Student: What is the target, and where on it is the site?

Tutor: It is profilin from Parabasalia, a member of a family of actin-binding proteins. The site covers the helices near the two ends of its chain and the loops beside them.

Student: The target sequence is: MSWTQFIDLLGTNITSAGIFRFDGESLAATKDFSITPEETVKLLDMYNKGSAFLSETFTFKGVEYSILRADSENIQMRYHSAGLMVSKCKSCFIFAYHTDRVQAQNCYEAVVHVANILRSYGY

The starting binder, a nanobody numbered sequentially along its chain, is: EVQLVESGGGLVQPGGSLRLSCTASGMSSNKFIMGWYRQAPGNQRELAATITGDDIPLYADSVKGRFTISRDKNTVYLQMNSLKPEDTAVYYCHLLLFLGGFEPKNYWGQGTQVTVSS

Folding the sequences together gives this model.
Amino acid sequence: MSWTQFIDLLGTNITSAGIFRFDGESLAATKDFSITPEETVKLLDMYNKGSAFLSETFTFKGVEYSILRADSENIQMRYHSAGLMVSKCKSCFIFAYHTDRVQAQNCYEAVVHVANILRSYGY
Amino acid sequence: EVQLVESGGGLVQPGGSLRLSCTASGMSSNKFIMGWYRQAPGNQRELAATITGDDIPLYADSVKGRFTISRDKNTVYLQMNSLKPEDTAVYYCHLLLFLGGFEPKNYWGQGTQVTVSS
């Protein structure tokens, strides 16, 4: 309930998004947006590998995304003009998808902005 | 108990300005996000603008460049410029209060009507 307001803050800069605990439990999400335990493990493993994961890909719902940029908090991925954006907080992560109707930089900035708010309050 | 007191709504012509205010009292934490949601007749309540306790603002695309949110302690202001008929709605003050548990608490004001009409 209260977590859905953070999805509202992402606005029109995402197509689908969710906020998940590290076990993959959804705290809030847009309609029909979910992540499997297998996908959750892979995402968290990418953060644990450091710079080595830059040569990897990430498969989400049968589509293989290339890593466009990454750091200890943020991973941006691309498939043609569509993309994924992940921002890892202390106890949760924001995971967003955008189609070609949304610019990747706008999605990146919106997700990072909301993640920074969560981090500032201890999440 | 937490209470939100809103003011500043009214009737204005297109192109005009209004300033909304909302004061939160009874808060037991200084960690919060305050802002404004709006609801037009027949529509869902939607975000207009929010501001964090560190004065970081966020705006809906529909109001960017026209609305400015600001904060002085527990009072939040929404300066609404270049108002359009589409901005006509009940504006609800919203408080998200972080009390140290995992779920923050939501509080809503009673709403103040903004009408943009010639």

What are the answers based on?

Tutor: Every structure and every effect on binding here comes from computation, not experiment. The starting design has no reliably predicted placement on the target, so its contacts are unknown.

Student: Take G101L, in the binder's CDR3. Where does this variant land relative to the start?

Tutor: Below it, in the predictions, and the placement stays uncertain. Leucine may restrict a turn that glycine allows.

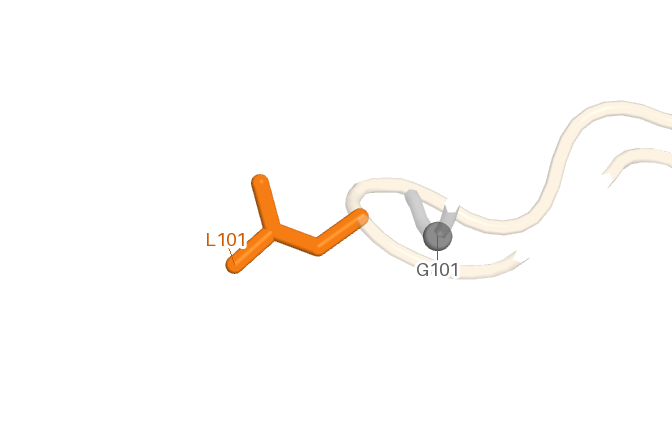
G101L, with the old binder laid onto the new pose and no target residue near enough to draw; close-ups show old side chains in gray, new ones in orange and target residues in blue. The close-ups each come from a single predicted structure, whose polar contacts are dashed; the text goes by what most predictions agree on, which may be fewer bonds.

Student: How would you rate K31W, in CDR1?

Tutor: Most likely harmful to predicted binding. It trades a flexible, charged side chain for a bulky aromatic one, but there are no dependable contacts to explain the loss.

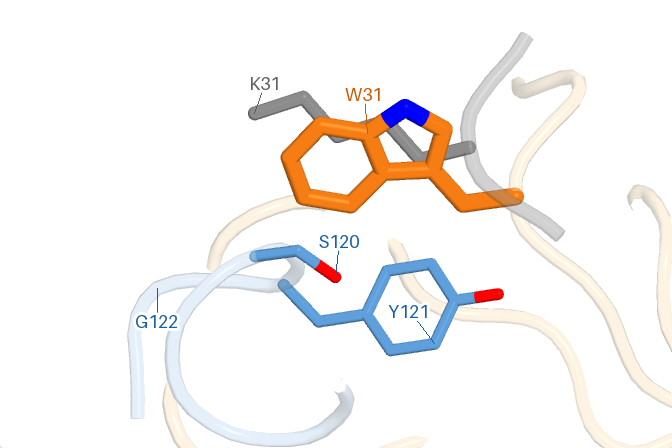
K31W, with the target's Ser120, Tyr121 and Gly122.

Student: Does F102L, in CDR3, undermine the starting design?

Tutor: Yes, in the model it does. The pose remains unsettled, though leucine may be a poor substitute for a broad, flat ring.

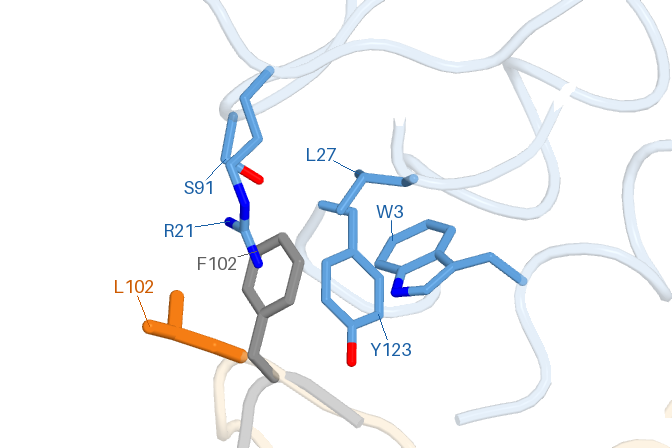
F102L, with the target's Trp3, Arg21, Leu27, Ser91 and Tyr123.

Student: Would F32W, in CDR1, be expected to raise or lower binding?

Tutor: Neither; it would likely leave binding about unchanged. The larger ring appears tolerated, without settling the binder anywhere.

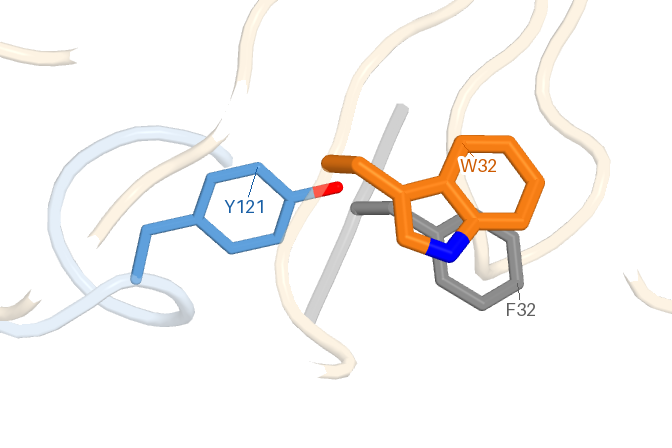
F32W, with the target's Tyr121.

Student: Is the F98Y variant, in CDR3, an improvement?

Tutor: No, it's a predicted step backward. Tyrosine adds only a hydroxyl, which might be costly to bury, but the placement is too uncertain to say.

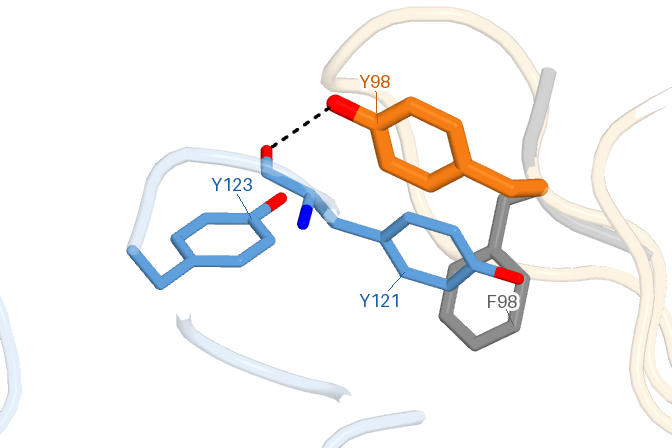
F98Y, with the old binder laid onto the new pose and the target's Tyr121 and Tyr123 drawn.

Student: Where does L96H/F102V, both in CDR3, land?

Tutor: Below the start in the computed ranking, again without a trustworthy pose. Both mutations reduce hydrophobic surface, and their effects can't be separated.

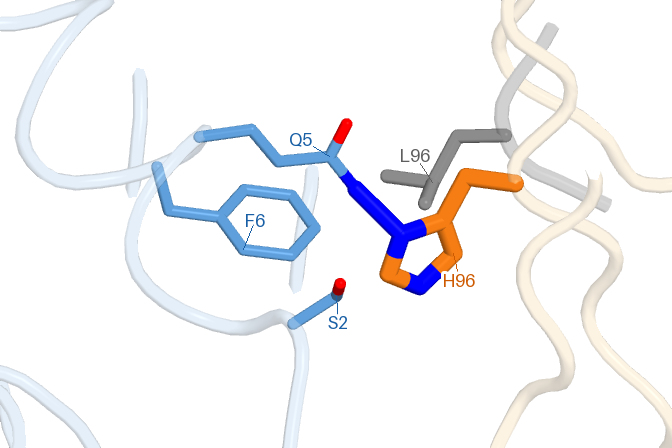
L96H from this pair, with the target's Ser2, Gln5 and Phe6.

Student: How would you rate D54N/N106S, in CDR2 and CDR3 respectively?

Tutor: Most likely beneficial, according to the model, and it becomes the best design so far. The binder now has a credible pose. Its Asn54 makes no consistent target contact, and its Ser106 only grazes the target's Ser2. Removing a negative charge or shortening a side chain could matter, but such sparse contacts don't explain the gain, and neither mutation can be credited alone.

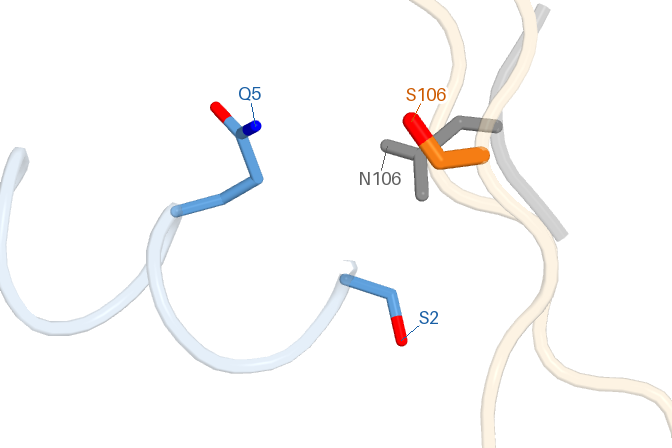
N106S from this pair, with the target's Ser2 and Gln5.

Student: From that design, consider P57D/F102G. Pro57, in CDR2, brushes the target's His113. Phe102 rests against the target's Trp3, Arg21, Leu27 and Tyr123, with a backbone hydrogen bond to Tyr123. Does the pair undermine what already works?

Tutor: Yes, predicted binding falls, and the pose becomes unreliable. Losing the ring is a plausible cause, though replacing a rigid proline with a charged residue may contribute.

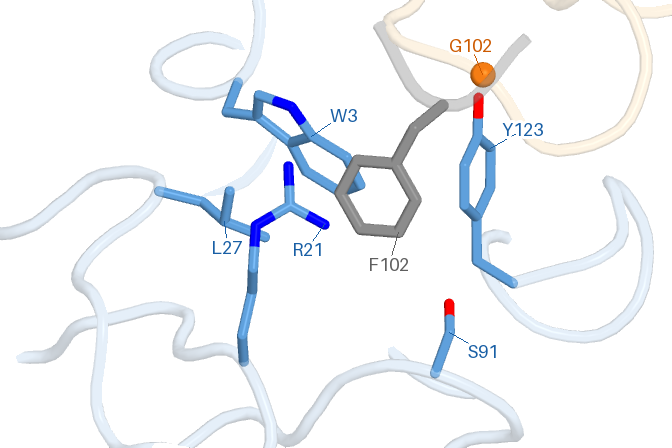
F102G from this pair, with the target's Trp3, Arg21, Leu27, Ser91 and Tyr123.

Student: F102N alone replaces that same ring. Would it raise or lower binding?

Tutor: Lower it, the prediction says, and no clear placement survives. A small polar amide probably can't fill a pocket lined by aromatic rings, a leucine and the stem of an arginine.

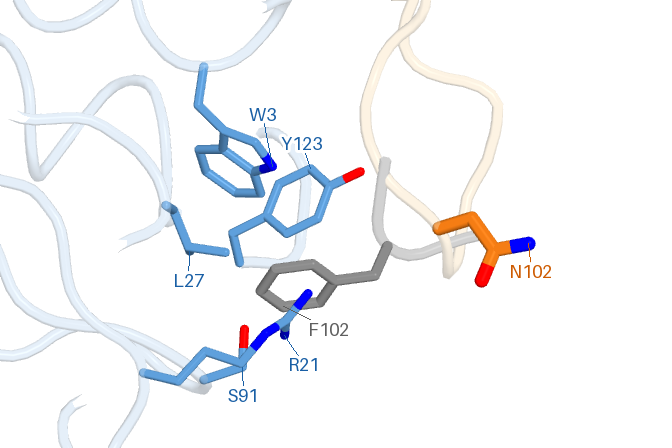
F102N, with the target's Trp3, Arg21, Leu27, Ser91 and Tyr123.

Student: Ile56, in CDR2, makes only glancing contact with the target's His113. Is I56R an improvement?

Tutor: No, it's a large step backward in the model, and the pose is no longer dependable. So light a contact doesn't account for that. Perhaps a long, positively charged side chain is hard to accommodate beside this helix.

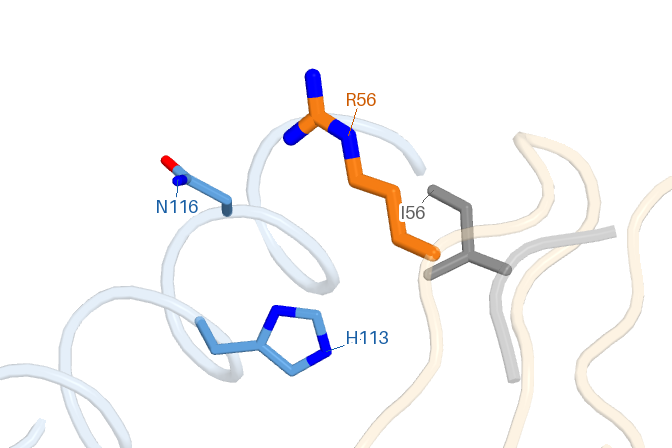
I56R, with the target's His113 and Asn116.

Student: F102L/S106G changes both the ring in the pocket and the serine that skims the target's Ser2. Where does it land relative to the best design so far?

Tutor: It is predicted to land below, with an uncertain placement. F102L also hurt the starting design by itself, so it is the likelier culprit. Hydrophobicity alone seems insufficient at this position.

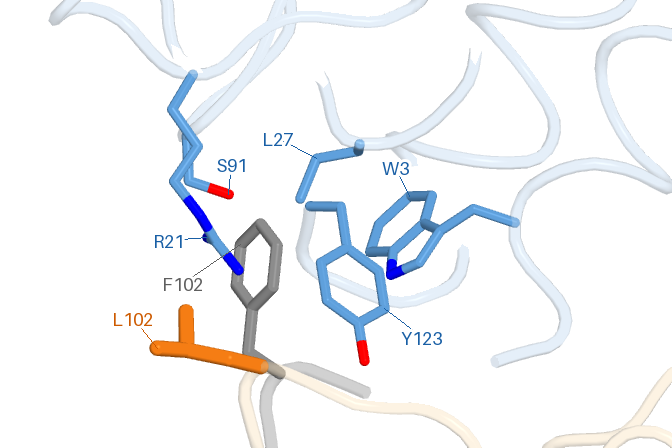
F102L from this pair, with the target's Trp3, Arg21, Leu27, Ser91 and Tyr123.

Student: Pro104, in CDR3, lies against the target's Trp3 and makes a backbone hydrogen bond to Ser2. How would you rate P104L?

Tutor: Strongly beneficial in the predictions, so it joins D54N/N106S in the best design so far. Leu104 keeps the hydrogen bond and nestles against Ser2, Trp3 and Phe6. Elsewhere, the binder's Thr52 meets the target's Tyr121 and its Ser106 gains a backbone hydrogen bond to Ser2, while its Glu103 loses a hydrogen bond to Trp3. Leucine probably reaches farther across this aromatic patch, and removing proline may let the loop settle.

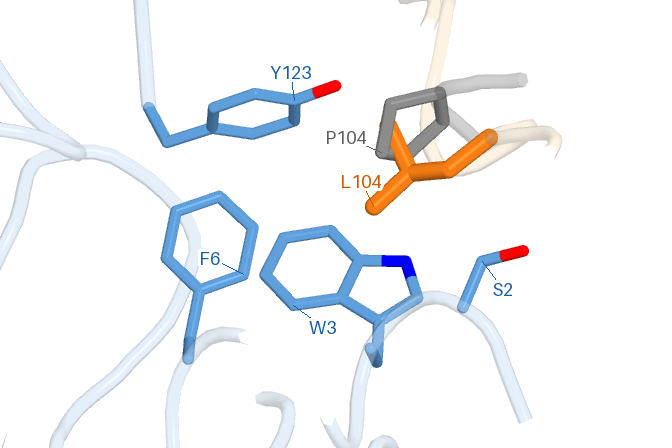
P104L, with the target's Ser2, Trp3, Phe6 and Tyr123.

Student: Given that backbone bond from Ser106 to the target's Ser2, does S106G undermine the new design?

Tutor: No, it keeps pace in the model. Glycine makes the same backbone bond, which suggests the serine side chain adds little. Ser106 stays.

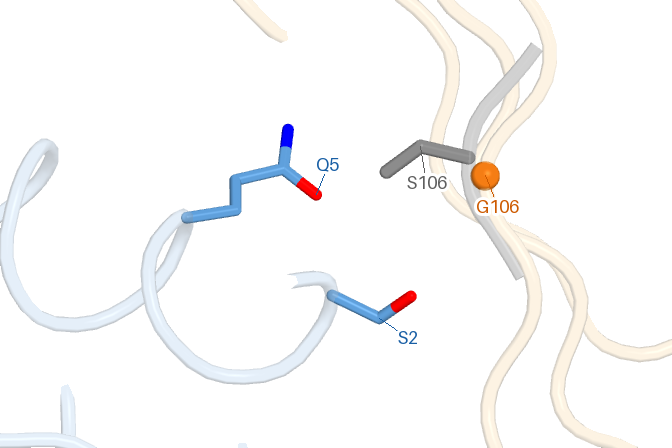
S106G, with the target's Ser2 and Gln5.

Student: Leu58, in CDR2, sits against the target's Leu9. Would L58S raise or lower binding?

Tutor: Raise it, the model suggests, making this the best design so far. Ser58 gives up the Leu9 contact and hydrogen-bonds to the target's His113, while the binder's His94 loses its packing against Gln5. A small hydroxyl seems to suit the neighboring histidine better than a bulky hydrocarbon does.

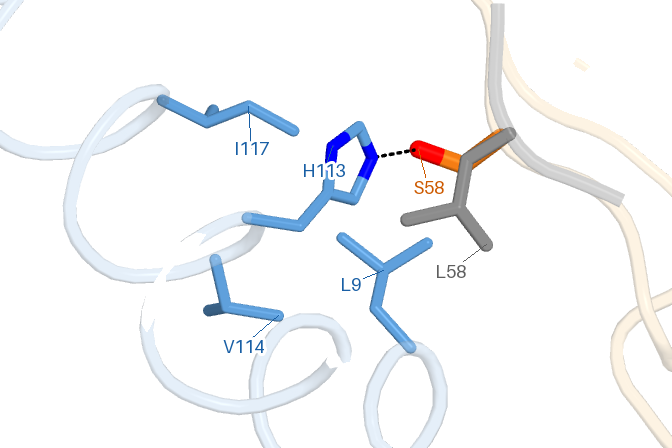
L58S, with the target's Leu9, His113, Val114 and Ile117.

Student: In that design, Ser106 hydrogen-bonds to the target's Ser2. Is S106Y an improvement?

Tutor: No, its predicted binding is on par, and serine is kept. Tyr106 hydrogen-bonds to the backbone of the target's Ser2, Thr4 and Gln5 and leans on Gln5. The binder's Asn54 gains a hydrogen bond to Ser120, its Ile56 meets Ile117, and its His94 packs against Gln5 again. However, its Ile33 loses contact with Tyr121, and its Leu96 and Leu104 lose contact with Ser2. The gains and losses may simply cancel.

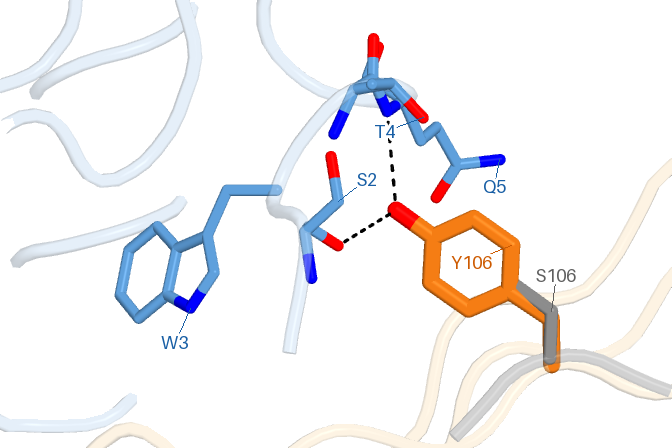
S106Y, with the target's Ser2, Trp3, Thr4 and Gln5.

Student: Which design is best overall?

Tutor: The one carrying D54N/L58S/P104L/N106S. It has a confidently modelled interface and is predicted to bind far better than the start.

Its sequence is: EVQLVESGGGLVQPGGSLRLSCTASGMSSNKFIMGWYRQAPGNQRELAATITGNDIPSYADSVKGRFTISRDKNTVYLQMNSLKPEDTAVYYCHLLLFLGGFELKSYWGQGTQVTVSS

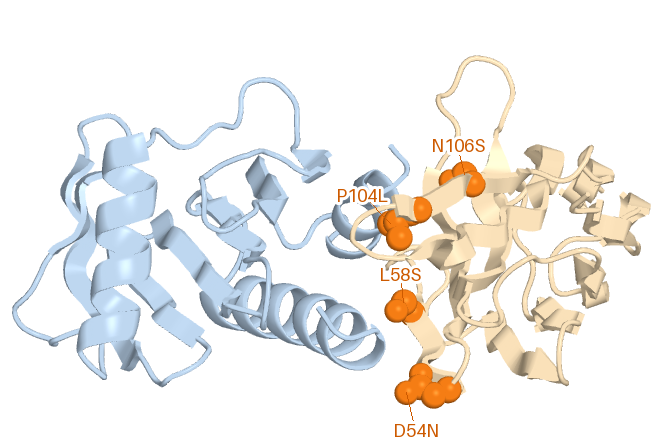
The final complex, with the target in pale blue, the binder in pale orange and side chains that differ from the start as orange spheres.

Student: So what does this target want from a binder?

Tutor: The predictions favor hydrophobic cover for its aromatic residues. The binder's Phe102 occupies the pocket formed by Trp3, Arg21, Leu27, Ser91 and Tyr123, with Leu104 alongside on Ser2 and Trp3. Its Ile33, Leu96 and Phe98 cover the target's Phe6, while its Lys31, Ile33, Thr52 and Phe98 surround Tyr121. Backbone hydrogen bonds run from binder positions 32 and 53 to Tyr121, from 101 to Tyr123 and from 102 to Trp3.

Around that core, the model favors polar partners, notably a small hydrogen-bonding side chain at 58 for the target's His113. The binder's Tyr37, Asp61 and His94 also bond to Asp8, Thr12 and Gln5 respectively, though no variant tests them. Position 106 accepts serine, glycine or tyrosine about equally.

The predictions argue against arginine at 56, proline at 104, and smaller or polar replacements for Phe102. More tentatively, since those poses are uncertain, they favor keeping Lys31, Phe98 and Gly101.